The target is a DUF4258 domain-containing protein: MIITKHAQKRLKERCGLNKKASERLAKLAYEHGIKHNETTGNLRKWVDSQYFYNETANNIRLYGDKAFIFSDYKLITVLQIPHNLVKYVKRRA

The starting binder is this nanobody, numbered sequentially along its chain: QLQLVESGGGLVQAGGSMRLSCAASRNVVFVGMGWHRQAPGKQRELVAKIVSGLTYYADSVKGRFTISRDNTKNTVYLQMNSLKVEDTAVYYCAAFSDDEGRSYWGQGTQVTVSS

Predicted starting complex, target first:
Amino acid sequence: MIITKHAQKRLKERCGLNKKASERLAKLAYEHGIKHNETTGNLRKWVDSQYFYNETANNIRLYGDKAFIFSDYKLITVLQIPHNLVKYVKRRA
Amino acid sequence: QLQLVESGGGLVQAGGSMRLSCAASRNVVFVGMGWHRQAPGKQRELVAKIVSGLTYYADSVKGRFTISRDNTKNTVYLQMNSLKVEDTAVYYCAAFSDDEGRSYWGQGTQVTVSS
Repeated sequence: MIITKHAQKRLKERCGLNKKASERLAKLAYEHGIKHNETTGNLRKWVDSQYFYNETANNIRLYGDKAFIFSDYKLITVLQIPHNLVKYVKRRA
Repeated sequence: QLQLVESGGGLVQAGGSMRLSCAASRNVVFVGMGWHRQAPGKQRELVAKIVSGLTYYADSVKGRFTISRDNTKNTVYLQMNSLKVEDTAVYYCAAFSDDEGRSYWGQGTQVTVSS
């Protein structure tokens, strides 16, 4: 799992994580995060828009209250999911 | 195995139009599809991308190119109007799959714009 310097800075700023913890969290988000096809409604619309604000993004995982923006296996940034949408971040049964 | 197959390329005079198509060989759900291009000796660049009906265009093609997608066939199209010699390149289809967290690429189709 590759994490850019920018993504590491964001994880430290937003989550207080050192490099080791950031790599572990990125791996968890990649493997277990909520995927695009598991989103609906306004949450999906928000996720769709992040593909355009992050031009190289081609893989977005939602984990906890954060969106992990990947280009393939490389984490390029982390965003806060809008607070009114966080409650919709759920895996469907 | 998954293949993306481009079609519709060829030779066209400047000011002309051309439509590219790209289809996936299997019925796979892609989050998004798009077109990149690479001129000889240059780096591959994003031309257009579509995700759930939201479209992105490089500044150099905005207003001249239109991307569209037929989700029932996993097919993406690029309508290219008002073509310029600078648009000459190999055009590659790309598609992104959620499950594998990666992009797939076609083999490319040559577009040549002559004056």

Every structure and binding outcome here is a computed prediction, not a lab measurement.

Does a mutant with serine in place of Val28, aspartate in place of Val29, leucine in place of Phe96 and threonine in place of Ser103 improve or worsen binding? It improves predicted binding and becomes the running best. In CDR3, Leu96 rests against target Tyr51 and Asn58 as phenylalanine did, while Thr103 gives up serine's hydrogen bonds to target Asn58 and Asp72. In CDR1, Ser28 stays off the interface and Asp29 grazes target Asn37.

Elsewhere, binder Asp98 gains contact with target Tyr51 and a hydrogen bond to the target backbone at Ile60. Binder Lys49 shifts its bonding from the backbone of target Tyr51 and Glu55 to that of Phe52. The mutations arrive together, so none can claim the credit alone.

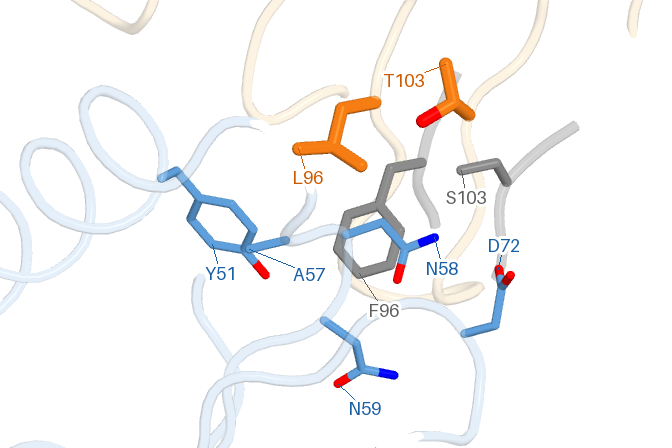
Leucine in place of Phe96 and threonine in place of Ser103, with old side chains gray, new ones orange, and target residues including Tyr51, Asn58 and Asp72 blue. Each close-up shows one of several predicted models, with close polar atoms joined by dashes; the description keeps to bonds found in a majority of the models.

Would the mutant with arginine in place of Ser97 bind less well than the running best? No, about as well in the prediction, and it is not kept. This CDR3 serine only brushes target Asn58, and arginine finds no lasting partner. The salt bridge from binder Asp99 to target Lys35 disappears at no evident cost.

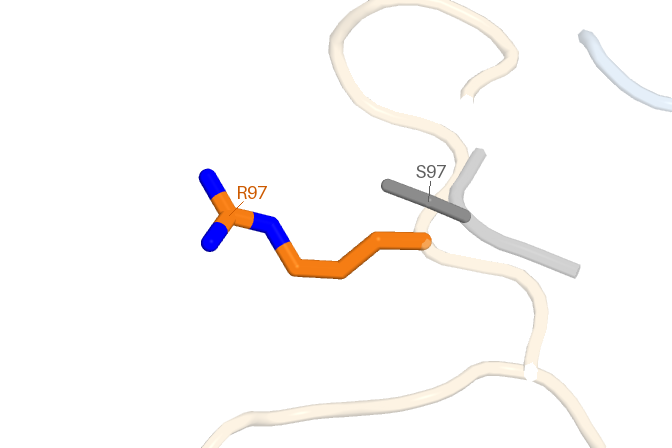
Arginine in place of Ser97, with no target residue close enough to draw.

What is the expected outcome of asparagine in place of Val31? Binding is likely much impaired, so valine stays. This CDR1 valine sits against target His36 and Tyr51, whereas the mutant cannot be placed reliably on the target. A polar amide probably suits those rings less well than a small hydrophobic group.

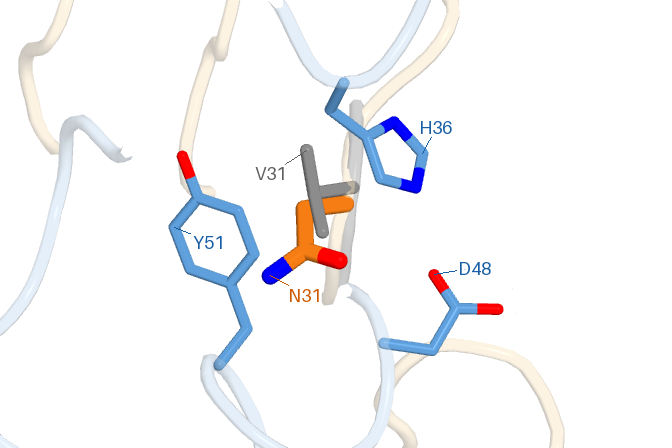
Asparagine in place of Val31, overlaid on the earlier pose, with target His36, Asp48 and Tyr51.

Does alanine in place of Lys49 improve or worsen binding? It worsens predicted binding sharply and is dropped. The CDR2 lysine lies against target Phe52 and hydrogen-bonds to its backbone. Alanine has neither the reach nor the donor group, which may be why no convincing complex emerges.

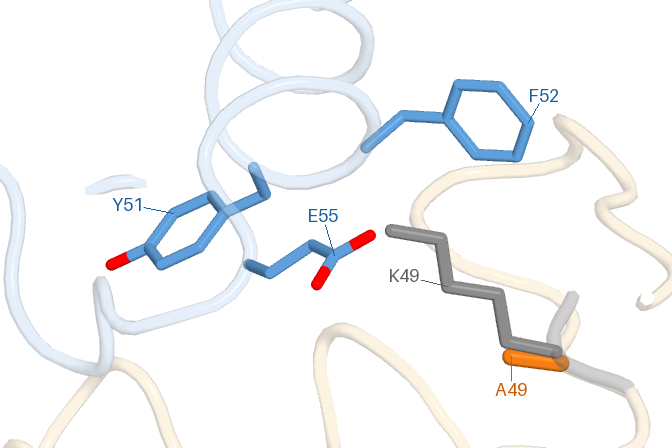
Alanine in place of Lys49, overlaid on the earlier pose, with target Tyr51, Phe52 and Glu55.

Would the mutant with aspartate in place of Gly53 bind less well than the running best? No, it is predicted to bind better, and it takes over. Neither residue at this CDR2 position holds on to the target, and binder Ser52 loses its hydrogen bond to target Asp48. The contacts don't explain the gain.

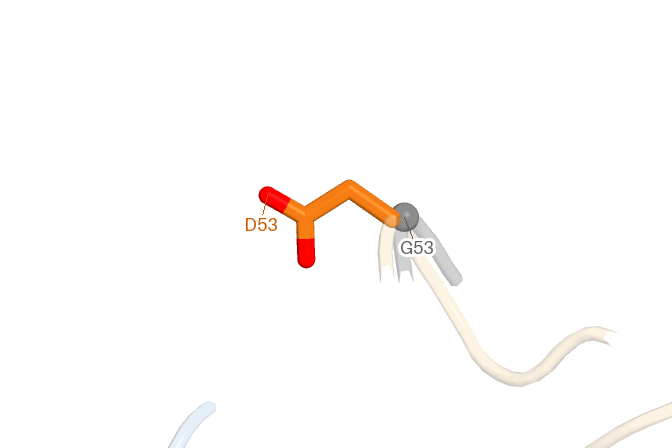
Aspartate in place of Gly53, with no target residue near enough to show.

What should we expect from arginine in place of Val51? Probably far weaker binding, so it is set aside. The binder's valine, in CDR2, nestles against Asp48 and Phe52 on a target helix. Arginine could in principle pair with that aspartate, but the mutant has no dependable placement, suggesting that the long, charged side chain fits poorly.

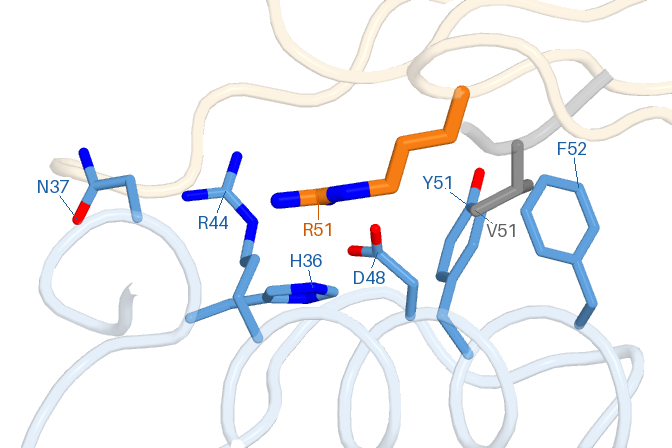
Arginine in place of Val51, with target residues including Arg44, Asp48, Tyr51 and Phe52.

Does serine in place of Met33 improve or worsen binding? Neither; the prediction looks neutral, and methionine stays. That fits a CDR1 position where neither side chain engages the target.

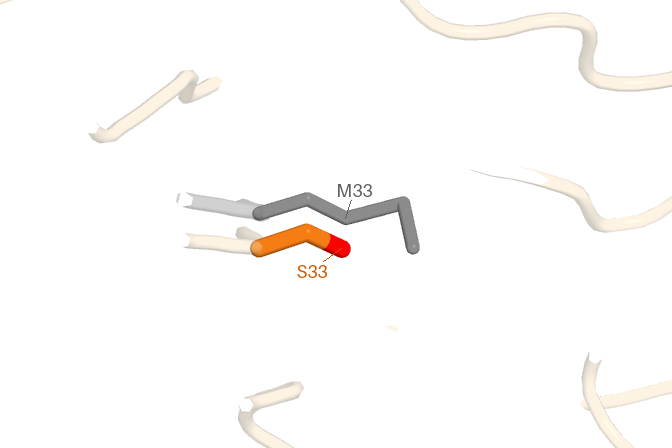
Serine in place of Met33, with no target residue close enough to draw.

Would the mutant with serine in place of Asp99 bind less well than the running best? No, it is expected to bind better, and it is carried forward. CDR3 trades a salt bridge with target Lys35 for glancing contacts with target Lys35, Asn37 and Arg61. Charged groups must shed water to pair up, and this bridge may not repay that cost.

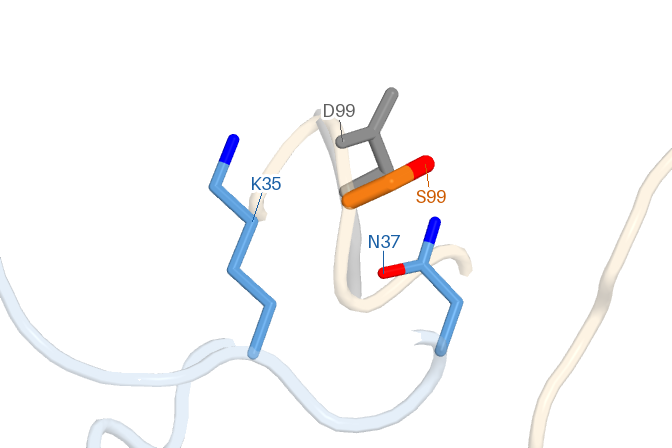
Serine in place of Asp99, with target Lys35 and Asn37.

How is leucine in place of Val51 expected to fare? Binding is likely impaired, so valine remains. Leucine keeps the contacts with target Asp48 and Phe52 and adds target Tyr51, while binder Ser52 regains its hydrogen bond to target Asp48. These additions don't account for the decline, though the site may prefer a compact side chain.

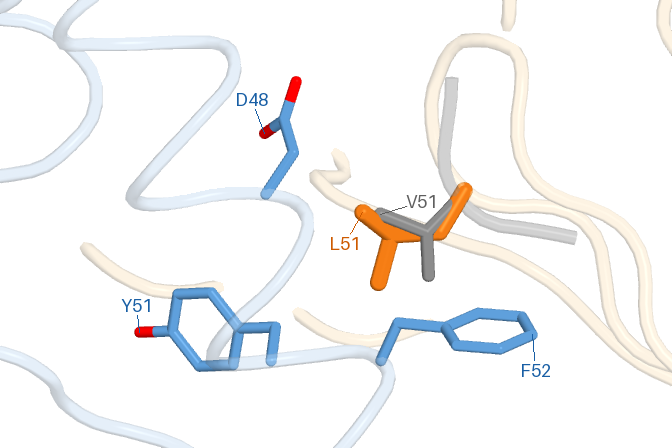
Leucine in place of Val51, with target Asp48, Tyr51 and Phe52.

Does valine in place of Thr103 help or hurt binding? It hurts in the prediction and is dropped. Swapping a hydroxyl for a methyl removes a faint contact with target Asn58, and the backbone of binder Asp98 loses its hydrogen bond to target Arg61. Threonine may help hold CDR3 in shape.

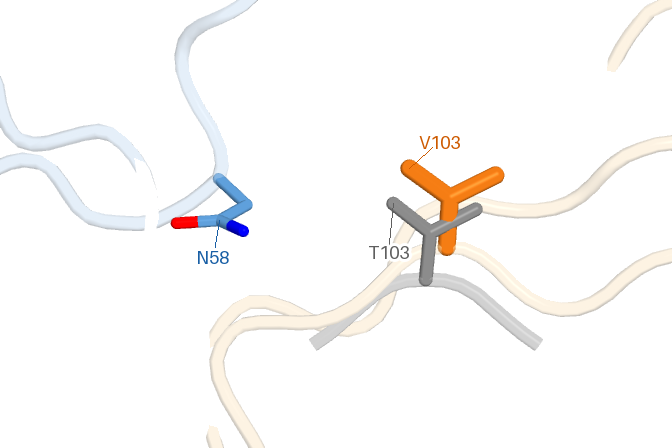
Valine in place of Thr103, with target Asn58.

Would the mutant with threonine in place of Lys49 bind less well than the running best? Yes, far less well by prediction, so lysine stays. How this mutant would sit on the target is uncertain. Like alanine, threonine is probably too short to reproduce lysine's hold on target Phe52 and its backbone.

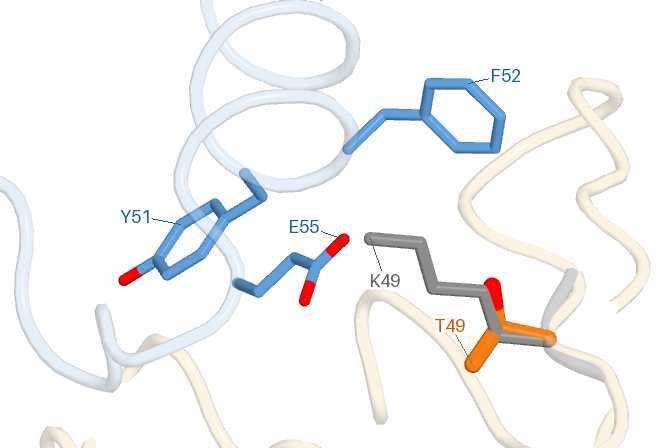
Threonine in place of Lys49, overlaid on the earlier pose, with target Tyr51, Phe52 and Glu55.

What is the expected outcome of valine in place of Thr55? Binding is likely improved, making this the running best. These similarly shaped residues both just skim target Phe52 from CDR2, so the contacts leave the gain unexplained.

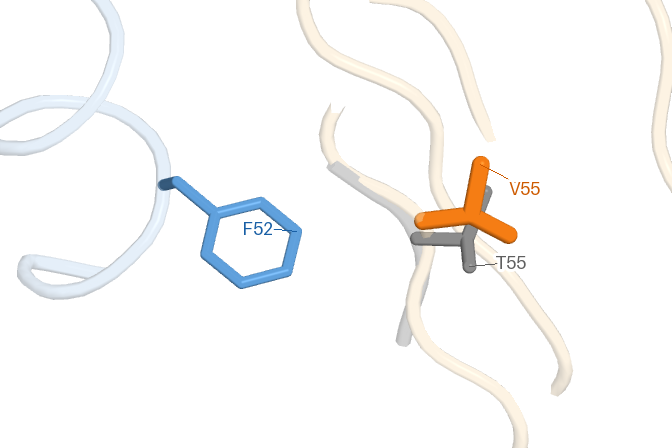
Valine in place of Thr55, with target Phe52.

Does aspartate in place of Ser99 improve or worsen binding? It worsens predicted binding, and serine stays. The salt bridge to target Lys35 returns, but binder Asp98 loses its backbone hydrogen bond to target Arg61. Serine wins in both directions of this swap, perhaps because it lets its neighbor settle better.

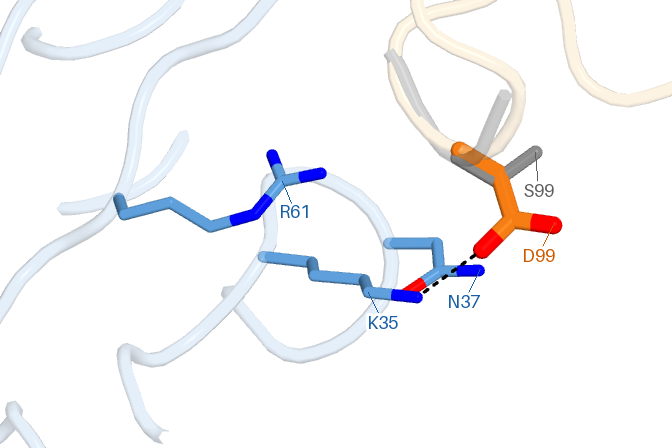
Aspartate in place of Ser99, with target Lys35, Asn37 and Arg61.

Would a mutant with threonine in place of Lys49, glutamine in place of Leu96, serine in place of Asp98 and tyrosine in place of Arg102 bind less well than the running best? Yes, says the prediction, and none of these is kept. Thr49 lets go of target Phe52, Gln96 leaves target Tyr51, and Tyr102 grazes target Asn58 as arginine did. Ser98 hydrogen-bonds to target His36 and Asn37 but lacks aspartate's links to target Tyr51, Ile60 and Arg61.

The blame can't be divided up. Threonine at position 49 did more damage alone, in an earlier design, so its cost may depend on its surroundings.

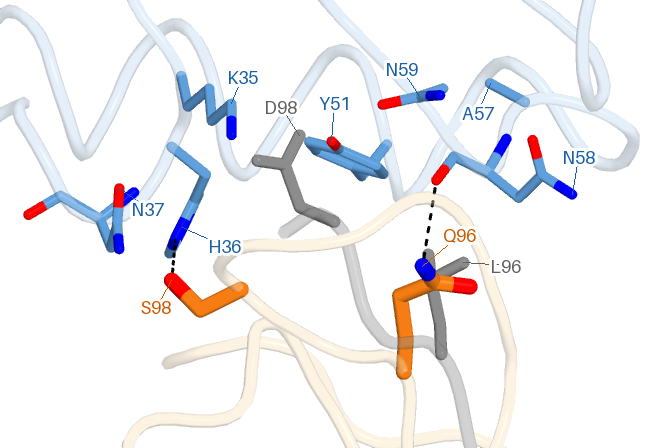
Serine in place of Asp98 and glutamine in place of Leu96, with target residues including His36, Asn37, Tyr51 and Asn58.

What should we expect from aspartate in place of Arg102? Probably weaker binding, so arginine remains. A light touch on target Asn58 vanishes, and binder Asp98 loses hydrogen bonds to target Ile60 and Arg61. Reversing a charge in an already acidic CDR3 may disturb the loop.

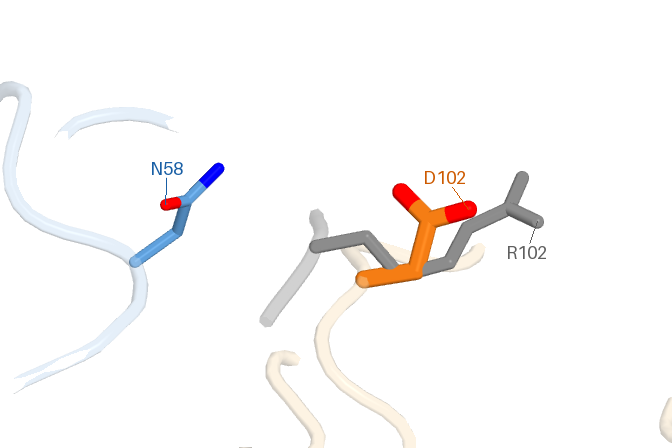
Aspartate in place of Arg102, with target Asn58.

Does isoleucine in place of Leu54 help or hurt binding? Neither; predicted binding is about level, and leucine stays. Isoleucine still meets target Ser49 and Phe52 and adds target Asp48, while binder Lys49 and Val51 shift from target Phe52 to Tyr51. This CDR2 position seems to accept either hydrophobic shape.

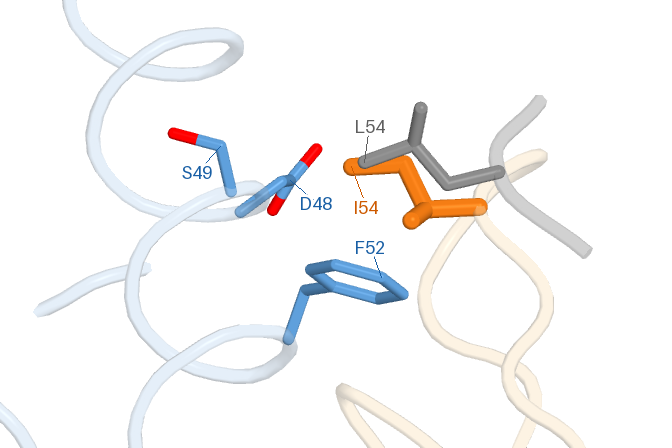
Isoleucine in place of Leu54, with target Asp48, Ser49 and Phe52.

Would a mutant with threonine in place of Val31, serine in place of Leu54, lysine in place of Tyr56 and glutamate in place of Asp98 bind less well than the running best? Yes, its computed binding is weaker, and it is set aside. Thr31 keeps valine's contacts, and Lys56 adds a salt bridge to target Glu55 and a hydrogen bond to the target backbone at Phe52. However, Ser54 loses target Ser49, and Glu98 loses the salt bridge and hydrogen bond with target Arg61. Those losses may outweigh the gains, but no mutation is isolated here.

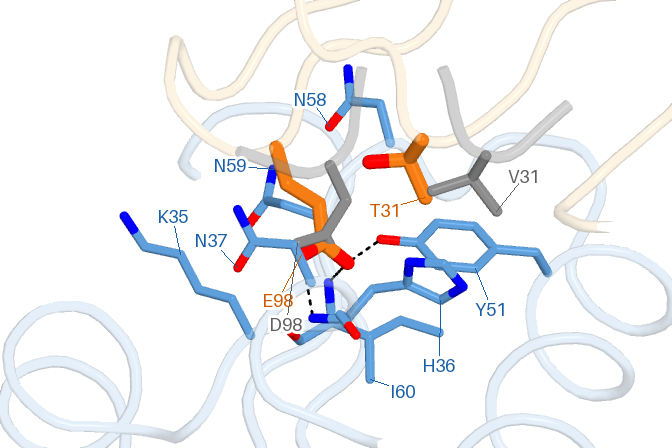
Glutamate in place of Asp98 and threonine in place of Val31, with target residues including His36, Tyr51 and Ile60.

How is asparagine in place of Val31 expected to fare on the current running best? Binding is again likely much impaired, and valine stays. This time there is a structure to read: asparagine keeps target His36 but loses target Tyr51, and binder Asp98 stops leaning on that tyrosine too. Valine may help seat both CDR1 and CDR3 around the ring.

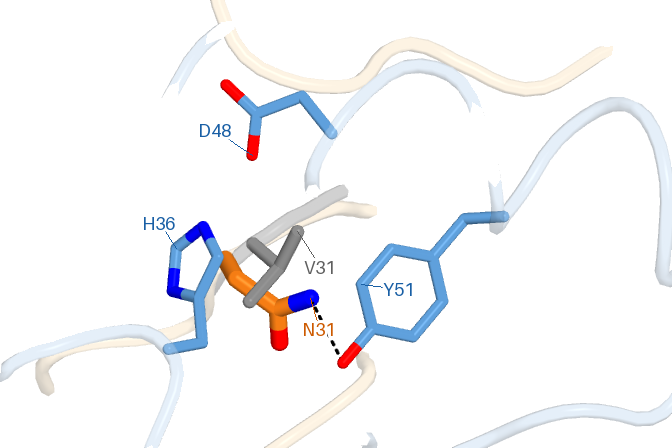
Asparagine in place of Val31, with target His36, Asp48 and Tyr51.

Does lysine in place of Val51 improve or worsen binding? It greatly worsens predicted binding and is dropped. Valine's fit against target Asp48 and Phe52 gives way to no trustworthy arrangement. As with arginine, length and charge together seem to cost more than leucine's extra bulk.

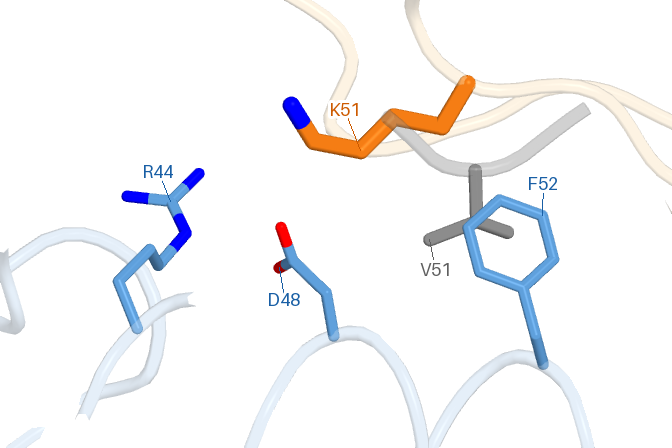
Lysine in place of Val51, with target Arg44, Asp48 and Phe52.

The best design overall carries Ser28, Asp29, Asp53, Val55, Leu96, Ser99 and Thr103. It is predicted to bind far better than the starting nanobody, though confidence in its modelled interface is only moderate.

Its sequence is: QLQLVESGGGLVQAGGSMRLSCAASRNSDFVGMGWHRQAPGKQRELVAKIVSDLVYYADSVKGRFTISRDNTKNTVYLQMNSLKVEDTAVYYCAALSDSEGRTYWGQGTQVTVSS

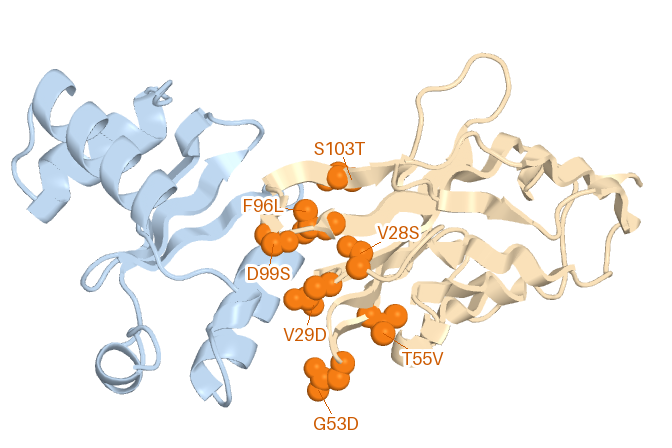
The whole final complex, with the target pale blue, the binder pale orange and side chains that differ from the start as orange spheres.

So what does this target want? The predictions favor a binder that covers the target's helical His36, Tyr51 and Phe52 and hydrogen-bonds to its strand from Asn58 to Arg61. On the binder, that means compact, hydrophobic valines at positions 31 and 51, a long lysine at 49 to reach the target backbone, and leucine or isoleucine at 54. Binder Tyr56 and Leu96 also cover the aromatic patch, although neither was tested alone.

In CDR3, the predictions favor aspartate at 98, linked to target His36, Tyr51, Ile60 and Arg61, with serine at 99, arginine at 102 and threonine at 103 around it. The case for Asp98 is indirect, but several weaker mutants share the loss of its bond to target Arg61. Binder Asp53 and Val55 are favored too, for reasons the contacts don't reveal. The choices to avoid in the binder are asparagine at 31, short side chains at 49, larger or positively charged ones at 51, and aspartate at 99 or 102.